Student: The target is 4-oxalocrotonate tautomerase from Sphaerotilaceae: MPILTVLIGALPSPALARDIAEDLLQATEGVLDKRRDLTSIALQFVPPAQWTVGGASLTTLARPTAFVEIRITDETNTKAQKARYIAAVHELLRARLGDLHPVSYVQIHDVRGAAWGWGGRTQDARAHRSDA

The starting minibinder is: GRRVELTIVVFVPGRPLRFRDRRLTARRVDDDYLYTFRYRVDVSEARPVIRRVRRFFRRRARRRRARFRMFVFARRLR

Predicted structure:
């Protein structure tokens, strides 16, 4: 059910992309209790020279950064789960990318169930019987 | 090749667990305390290490009737 969009400030590596996606699946399932088979992940590498942190490029900083966005249905995860997720995702990115810049963002979007969905149906429609 | 780097993250709710090893890093994350461990081991030793960390926290959490959550990430090394 969640959709993730991921930007990695590092040189492209299909193996790295695959490994990060699997780690994100583990975190999304394990920490947020979201189904793996409904978790969609789009991951892109951004050239280090085109990404700046604090006014300096990643080429100059000589370290990677990342931006992970995840959209979930509102009221389906607690504050504590979200805090653990942000921390766990930061740690897995550090493990995969090495010297990860501490200014790497993880953002969780709580989306109202009527405002998004999959398979052409809203999340509200999937959560409720449609006989009302 | 045959070496891996394990990153183990452990969340313990409430207050930090008491340890004799003062080098363990504990950081507040909302209502939890986060512990991070990194090990560089031969792949054959990865599962024993994971079990040892899990047992360590299980024993201490049980004394406080607390629960913990543990997540493991592995990166292949040369």
């Amino acid at each position: 059910m969640p959709i993730l969009t991921v930007l990695i400030g590092a040189l492209p590596s299909p193996a790295l992309a695959r490994d990060i996606a699997e780690d994100l699946l583990q975190a999304t399932e394990g920490v947020l209790d979201k189904r793996r088979d409904l978790t969609s992940i789009a991951l892109q590498f951004v050239p280090p020279a085109q990404w700046t942190v604090g006014g300096a490029s990643l080429t100059t900083l000589a370290r990677p950064t990342a931006f992970v966005e995840i959209r979930i249905t509102d009221e389906t995860n607690t504050k504590a789960q979200k805090a653990r997720y942000i921390a766990a995702v930061h740690e897995l990115l550090r493990a995969r990318l090495g010297d990860l810049h501490p200014v790497s963002y993880v953002q969780i979007h709580d989306v109202r169930g009527a405002a998004w969905g999959w398979g052409g149906r809203t999340q509200d429609a999937r959560a409720h019987r449609s006989d009302a | 090749g045959r070496r891996v780097e394990l990153t183990i993250v452990v969340f313990v709710p409430g207050r930090p667990l008491r340890f004799r090893d003062r080098r363990l890093t504990a950081r507040r994350v909302d209502d939890d305390y986060l512990y991070t461990f990194r090990y560089r081991v031969d792949v054959s030793e990865a599962r024993p290490v994971i079990r040892r960390v899990r047992r360590f926290f299980r024993r201490r959490a049980r004394r406080r009737r607390a629960r913990f959550r543990m997540f493991v990430f592995a990166r292949r090394l040369r």

Tutor: All structures and binding outcomes here are computed predictions, not experimental measurements.

Student: What does p.Arg38Ala/p.Arg69Pro/p.Phe73His/p.Arg75Gly do to the binder?

Tutor: Arg38 forms a salt bridge with target Glu91, while Arg69, Phe73 and Arg75 rest against target Arg84, Leu92 and Arg96, respectively. The mutant is predicted to bind worse, with no reliable placement. Proline may disrupt the fourth strand, but no replacement can be singled out.

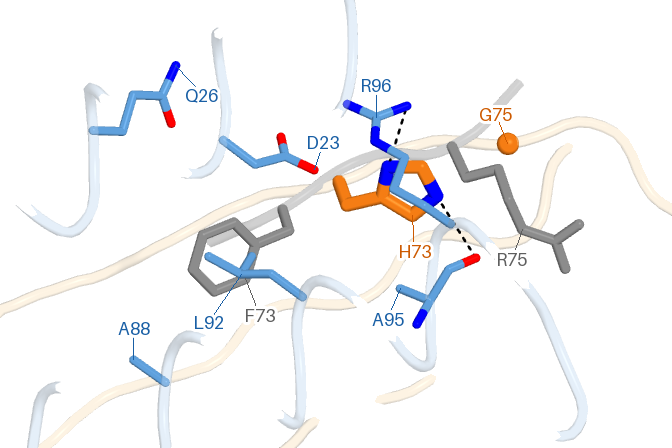
Replacements p.Phe73His/p.Arg75Gly near target Leu92 and Arg96, with old side chains gray, new ones orange and target residues blue. In every panel, a dashed line is a polar contact in that particular model; the description keeps to bonds found in a majority of the models.

Student: And p.Glu5Leu/p.Thr7Pro?

Tutor: Both sit in the first strand, grazing target Ala95. This one is predicted to bind worse. Its position on the target is uncertain, perhaps because proline lacks the backbone NH used in strand pairing.

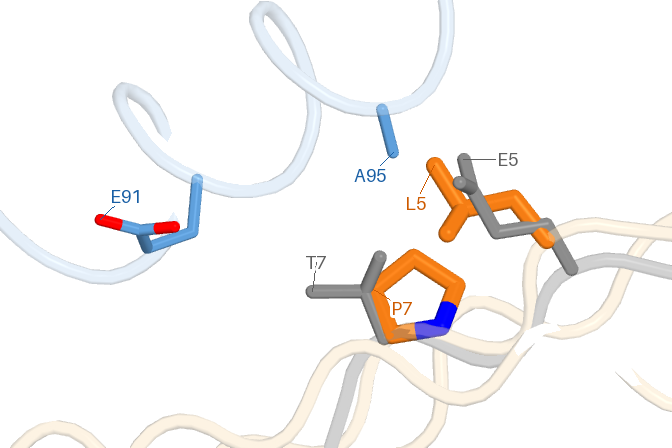
Replacements p.Glu5Leu/p.Thr7Pro near target Glu91 and Ala95.

Student: What about p.Arg27Phe/p.Asp30Ala/p.Phe71Ile/p.Phe73Ile?

Tutor: Arg27 brushes target Ala87, and loop residue Asp30 pairs with target Lys79. Phe71 covers target Gly30 and Val31, and Phe73 meets target Leu92. The combination is predicted to bind worse. No dependable complex emerges; the branched isoleucines may fit poorly where flat rings lie.

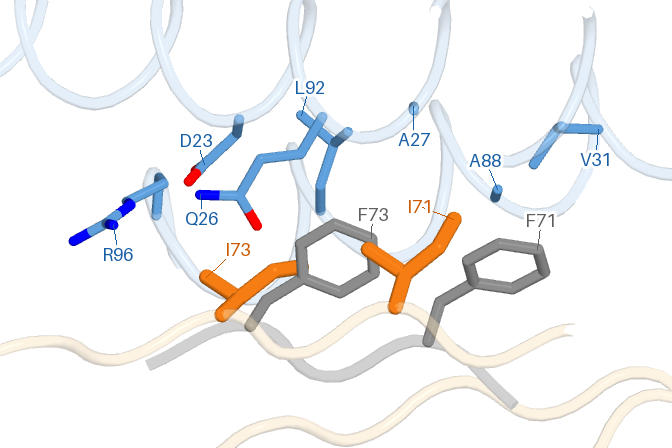
Replacements p.Phe71Ile/p.Phe73Ile near target Val31 and Leu92.

Student: How does p.Asp32Ser/p.Leu34Met fare?

Tutor: In the third strand, Asp32 makes a salt bridge with target Arg84, and Leu34 hardly reaches target Ala87. The mutant is predicted to bind better and becomes the parent sequence, on which further replacements are made. Met34 lies against target Ala87 and Glu91, while binder Thr7, Phe11 and Val29 gain packing. A closer fit may outweigh losing the salt bridges of Asp32 and Arg38.

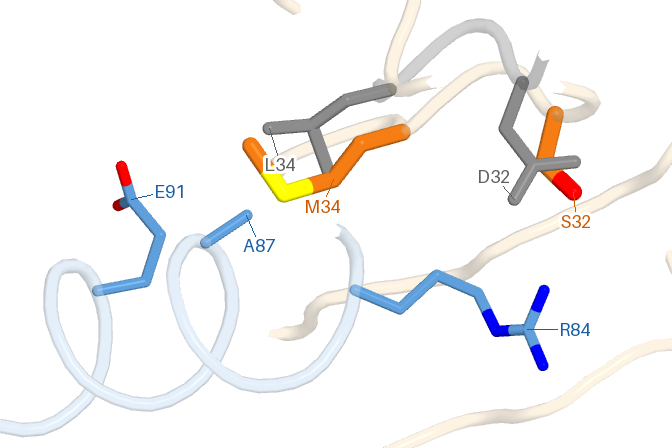
Replacements p.Asp32Ser/p.Leu34Met near target Arg84, Ala87 and Glu91.

Student: What happens with p.Phe71Leu?

Tutor: The ring lies over target Gln26, Gly30 and Val31. With leucine the design is predicted to bind better, so it becomes the parent sequence. Leu71 settles against target Gln26 and Ala27, the backbone of binder Val72 hydrogen-bonds to Gln26, and Ser32 bonds to target Arg84. The smaller hydrophobic side chain probably lets the strand approach more closely.

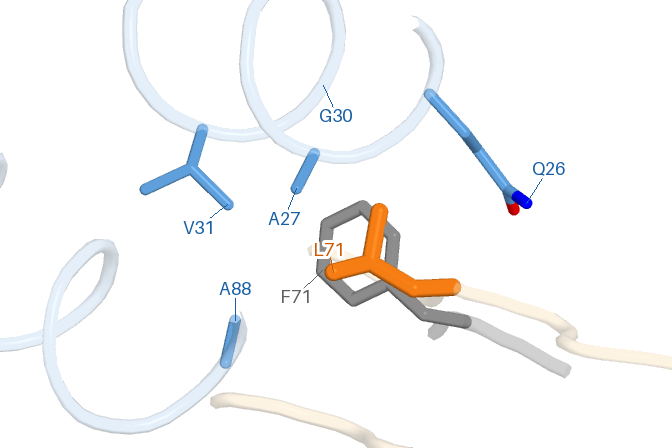
Replacement p.Phe71Leu near target Gln26, Ala27, Gly30 and Val31.

Student: And p.Asp30Gly/p.Leu71Phe?

Tutor: Asp30 contacts target Lys79 and Ala80, and Leu71 touches target Gln26 and Ala27. This pair is predicted to bind worse. The ring returns to its earlier site, while the Lys79 salt bridge and Ser32's hydrogen bond disappear. That fits a preference for leucine, though glycine may also loosen the loop.

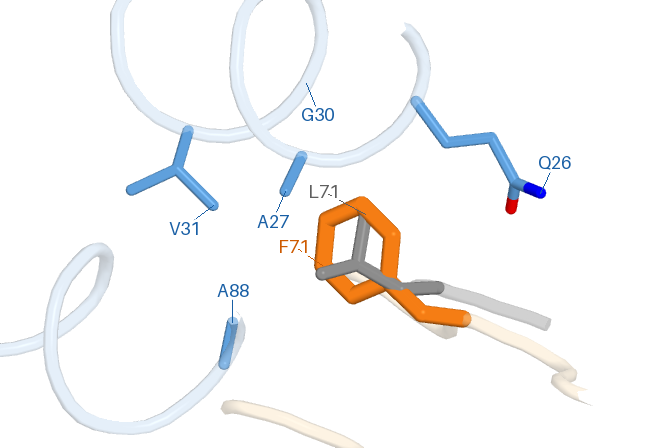
Replacement p.Leu71Phe near target Gln26, Gly30 and Val31.

Student: What does p.Ala74Arg do?

Tutor: Ala74 hydrogen-bonds through its backbone to target Arg96. The mutant is predicted to bind about as well as the parent sequence, which stays. Arg74 keeps the bond, presumably because it needs no particular side chain.

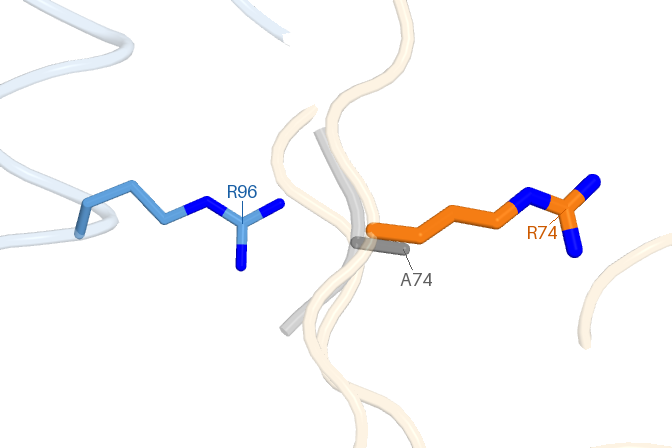
Replacement p.Ala74Arg near target Arg96.

Student: How about p.Phe11Val?

Tutor: Phe11, in the first strand, presses against target Arg84, Ala87 and Ala88. With valine, the design is predicted to bind far worse. It has no trustworthy placement, and valine is probably too short to cover the helix surface left open by those small alanines.

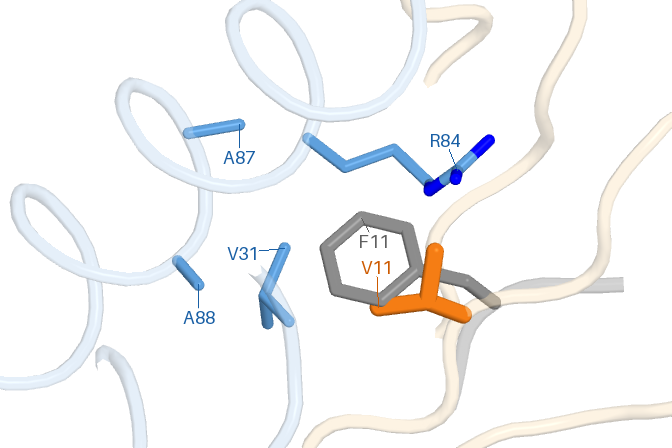
Replacement p.Phe11Val near target Arg84, Ala87 and Ala88.

Student: And p.Asp30Asn/p.Phe73Leu?

Tutor: Asp30 pairs with target Lys79, and Phe73 spans target Asp23 and Leu92. This mutant is predicted to bind far worse. Without a reliable complex, losing the charge cannot be separated from losing the ring.

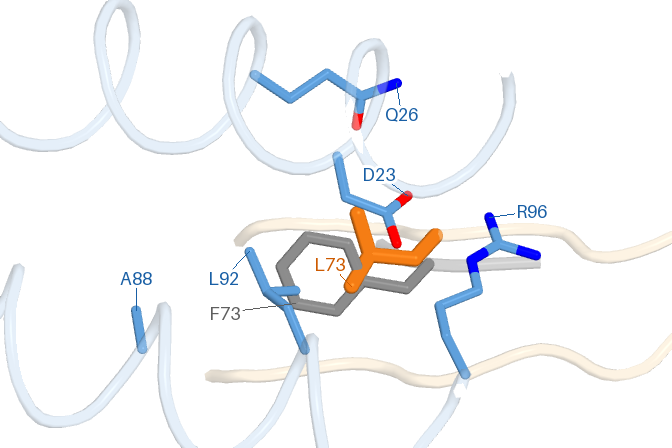
Replacement p.Phe73Leu near target Asp23 and Leu92.

Student: What comes of p.Leu71Phe/p.Val72Ile/p.Phe73Gln/p.Ala74Leu?

Tutor: Leu71 and Phe73 supply this strand's packing around target Ala27 and Leu92, while Val72 and Ala74 make backbone bonds to target Gln26 and Arg96. The result is predicted to bind worse. Both backbone bonds survive, and Gln73 hydrogen-bonds to target Asp23 and the Leu92 backbone. Those polar gains apparently cannot offset changing the leucine and phenylalanine.

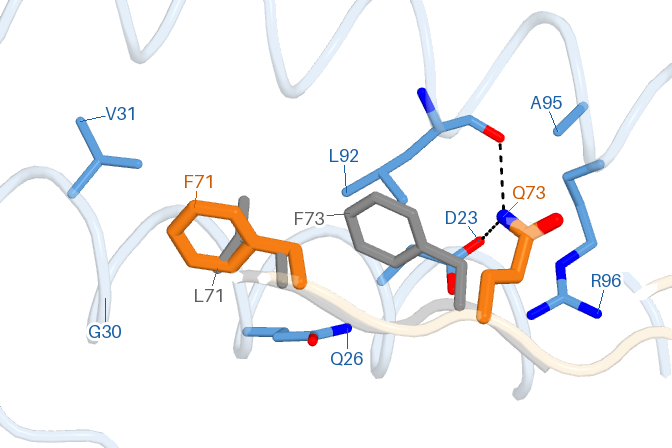
Replacements p.Leu71Phe/p.Phe73Gln near target Asp23, Gln26 and Leu92.

Student: What about p.Ser32Gly/p.Leu71Tyr?

Tutor: Ser32 hydrogen-bonds to target Arg84, and Leu71 sits against target Gln26 and Ala27. The pair is predicted to bind far worse, with no convincing placement. Tyrosine may be too bulky here, and glycine may weaken the third strand.

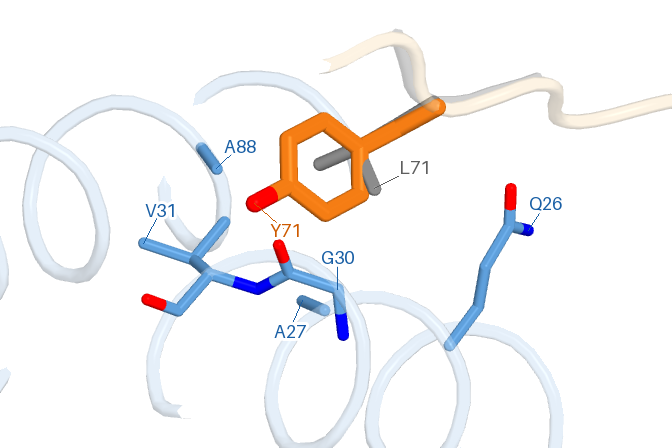
Replacement p.Leu71Tyr, overlaid on the parent sequence's pose, near target Gln26 and Ala27.

Student: And p.Thr7Val/p.Arg75Phe?

Tutor: Thr7 leans on target Ala95, whose backbone accepts a hydrogen bond from Arg75. This design is predicted to bind worse. Val7 only skims Ala95, and Phe75 lies against target Ala95 and Arg96 but cannot donate that bond, which may explain the loss.

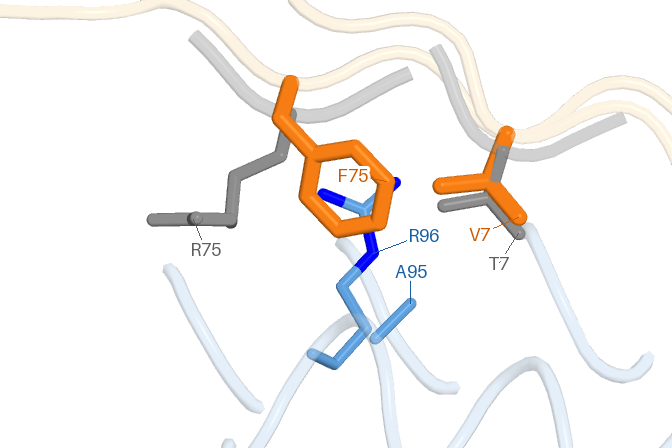
Replacements p.Thr7Val/p.Arg75Phe near target Ala95 and Arg96.

Student: How does p.Val12Ile/p.Thr36Val/p.Glu45Arg/p.Ala74Val fare?

Tutor: Val12 and the helix residue Glu45 have no lasting target contact, Thr36 grazes target Glu91, and Ala74 has its backbone bond to target Arg96. The mutant is predicted to bind better and becomes the parent sequence. Val36 now packs against Glu91 as binder Val9 loses that contact, Val74 keeps the bond, and the other two still lack steady contacts. Valine's preference for strands may help, though no replacement is isolated.

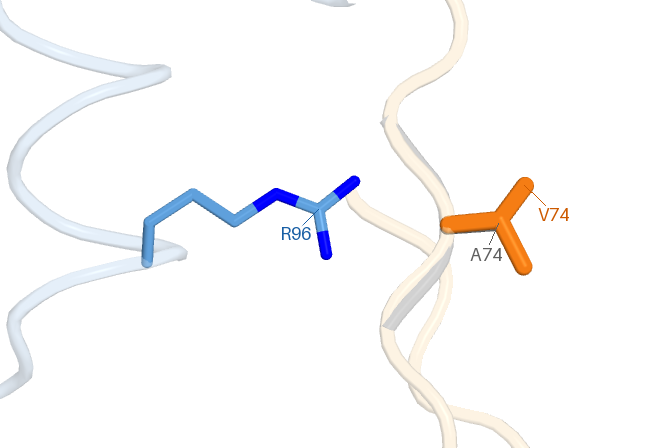
Replacement p.Ala74Val near target Arg96.

Student: What happens with p.Phe73Arg?

Tutor: Phe73 nestles among target Asp23, Gln26 and Leu92. With arginine, the design is predicted to bind far worse. Arg73 still touches them and forms a salt bridge with Asp23, but brings positive charge close to target Arg96. Repulsion and the loss of a nonpolar ring beside Leu92 probably outweigh that bridge.

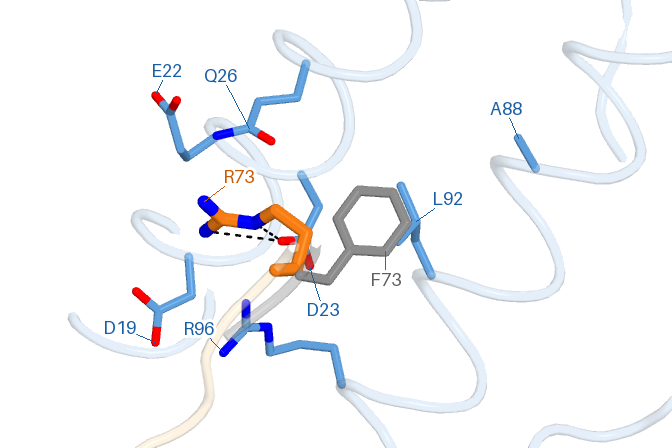
Replacement p.Phe73Arg near target Asp23, Leu92 and Arg96.

Student: And p.Val29Gln/p.Arg69Asn/p.Phe73Asn/p.Arg75Lys?

Tutor: Val29, in the second strand, covers target Ala83, Arg84 and Ala87. Arg69 bonds to target Gly30 and Asp33, Phe73 reaches from target Asp23 to Leu92, and Arg75 bonds to target Ala95. The mutant is predicted to bind worse. Asn69 and Lys75 preserve the bonds to the target backbone, but Gln29 packs only against Ala87, and Asn73 contacts Leu92 and Arg96 while leaving Asp23. Reduced nonpolar coverage is a plausible cause.

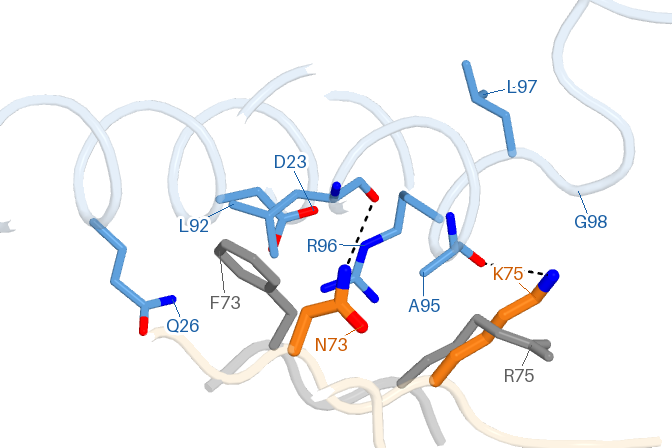
Replacements p.Phe73Asn/p.Arg75Lys near target Leu92, Ala95 and Arg96.

Student: What does p.Tyr33Val do?

Tutor: Binder Tyr33, in the third strand, has no steady contact with the target. The design is predicted to bind about the same, so the parent sequence stays. Val33 makes none either, suggesting this position faces away.

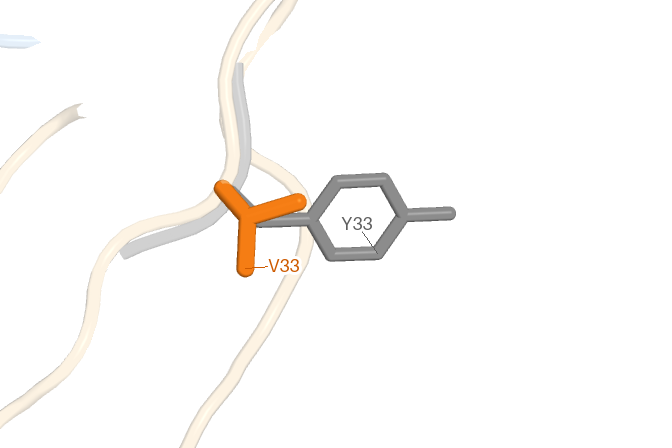
Replacement p.Tyr33Val, with no target residue close enough to draw.

Student: How about p.Val72Gln/p.Arg75Tyr?

Tutor: Val72's backbone bonds to target Gln26, and Arg75 bonds to the backbone of target Ala95. This pair is predicted to bind worse. Gln72 retains its bond, whereas Tyr75 trades hydrogen bonding for packing against target Ala95 and Arg96. As with phenylalanine, that seems a poor exchange.

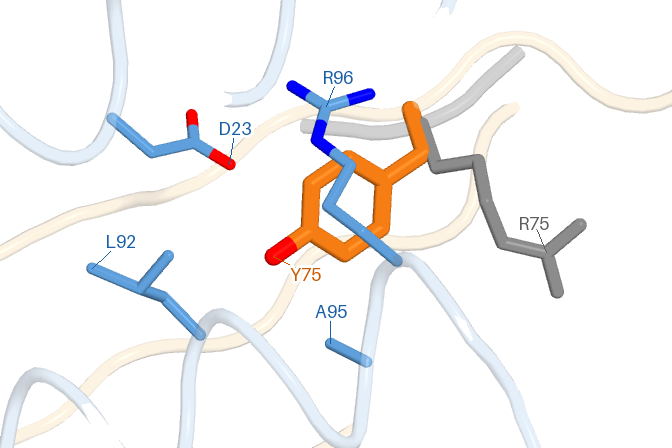
Replacement p.Arg75Tyr near target Ala95 and Arg96.

Student: And p.Asp30Ala/p.Arg69Thr?

Tutor: Asp30 forms a salt bridge with target Lys79 and touches Ala80. Arg69 pairs with target Asp33 and bonds to the target's Gly30 backbone. The mutant is predicted to bind better and becomes the parent sequence. Ala30 still rests on Ala80, Thr69 only brushes target Gly30 and Val31, and both salt bridges vanish, along with Ser32's hydrogen bond. The contacts do not explain this gain.

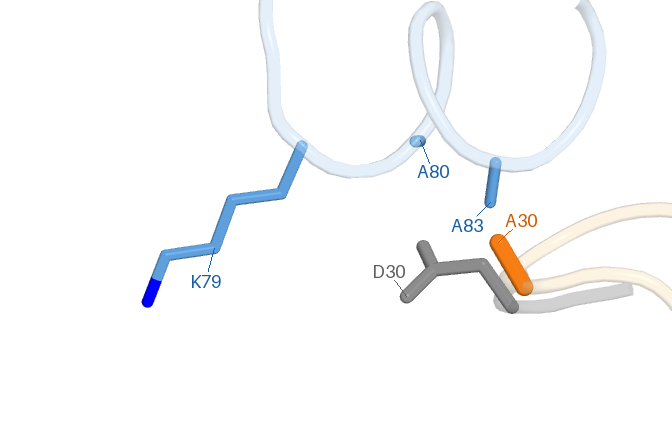
Replacement p.Asp30Ala near target Lys79, Ala80 and Ala83.

Student: Which design is best overall?

Tutor: That one, which is predicted to bind far better than the start, with a confidently modelled interface. It carries p.Val12Ile/p.Asp30Ala/p.Asp32Ser/p.Leu34Met/p.Thr36Val/p.Glu45Arg/p.Arg69Thr/p.Phe71Leu/p.Ala74Val.

Its sequence is: GRRVELTIVVFIPGRPLRFRDRRLTARRVADSYMYVFRYRVDVSRARPVIRRVRRFFRRRARRRRARFTMLVFVRRLR

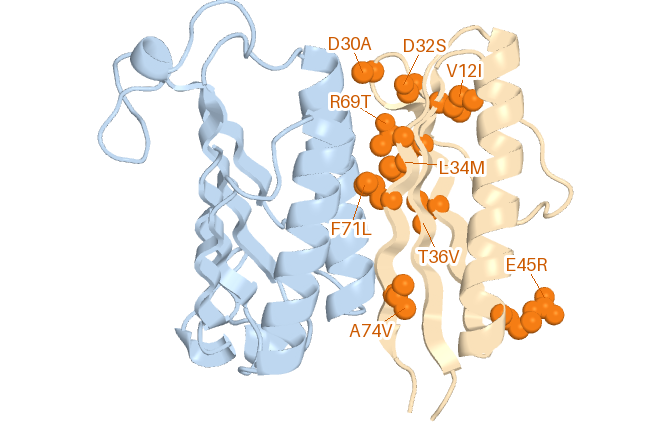
The final complex, with the target pale blue, the binder pale orange and side chains that differ from the start as orange spheres.

Student: So what does this target want from a binder?

Tutor: The predictions favor strands that lay well-sized nonpolar side chains against the target's helices. Single replacements give the clearest evidence: Phe11 over target Arg84, Ala87 and Ala88, Phe73 between target Asp23 and Leu92, and the smaller Leu71 against target Gln26 and Ala27. Binder Val29, Met34 and Val36 extend the packing from target Ala83 to Glu91, although their support comes from combined replacements.

Binder positions 72 and 74 hold target Gln26 and Arg96 through backbone hydrogen bonds that survive different side chains, while position 75 seems to prefer a long hydrogen-bond donor to a ring. The predictions argue against proline in the strands, shrinking Phe11, an aromatic residue at 71, and polar or charged residues at 73. Salt bridges appear less important than fit, since several are lost in mutants predicted to bind better.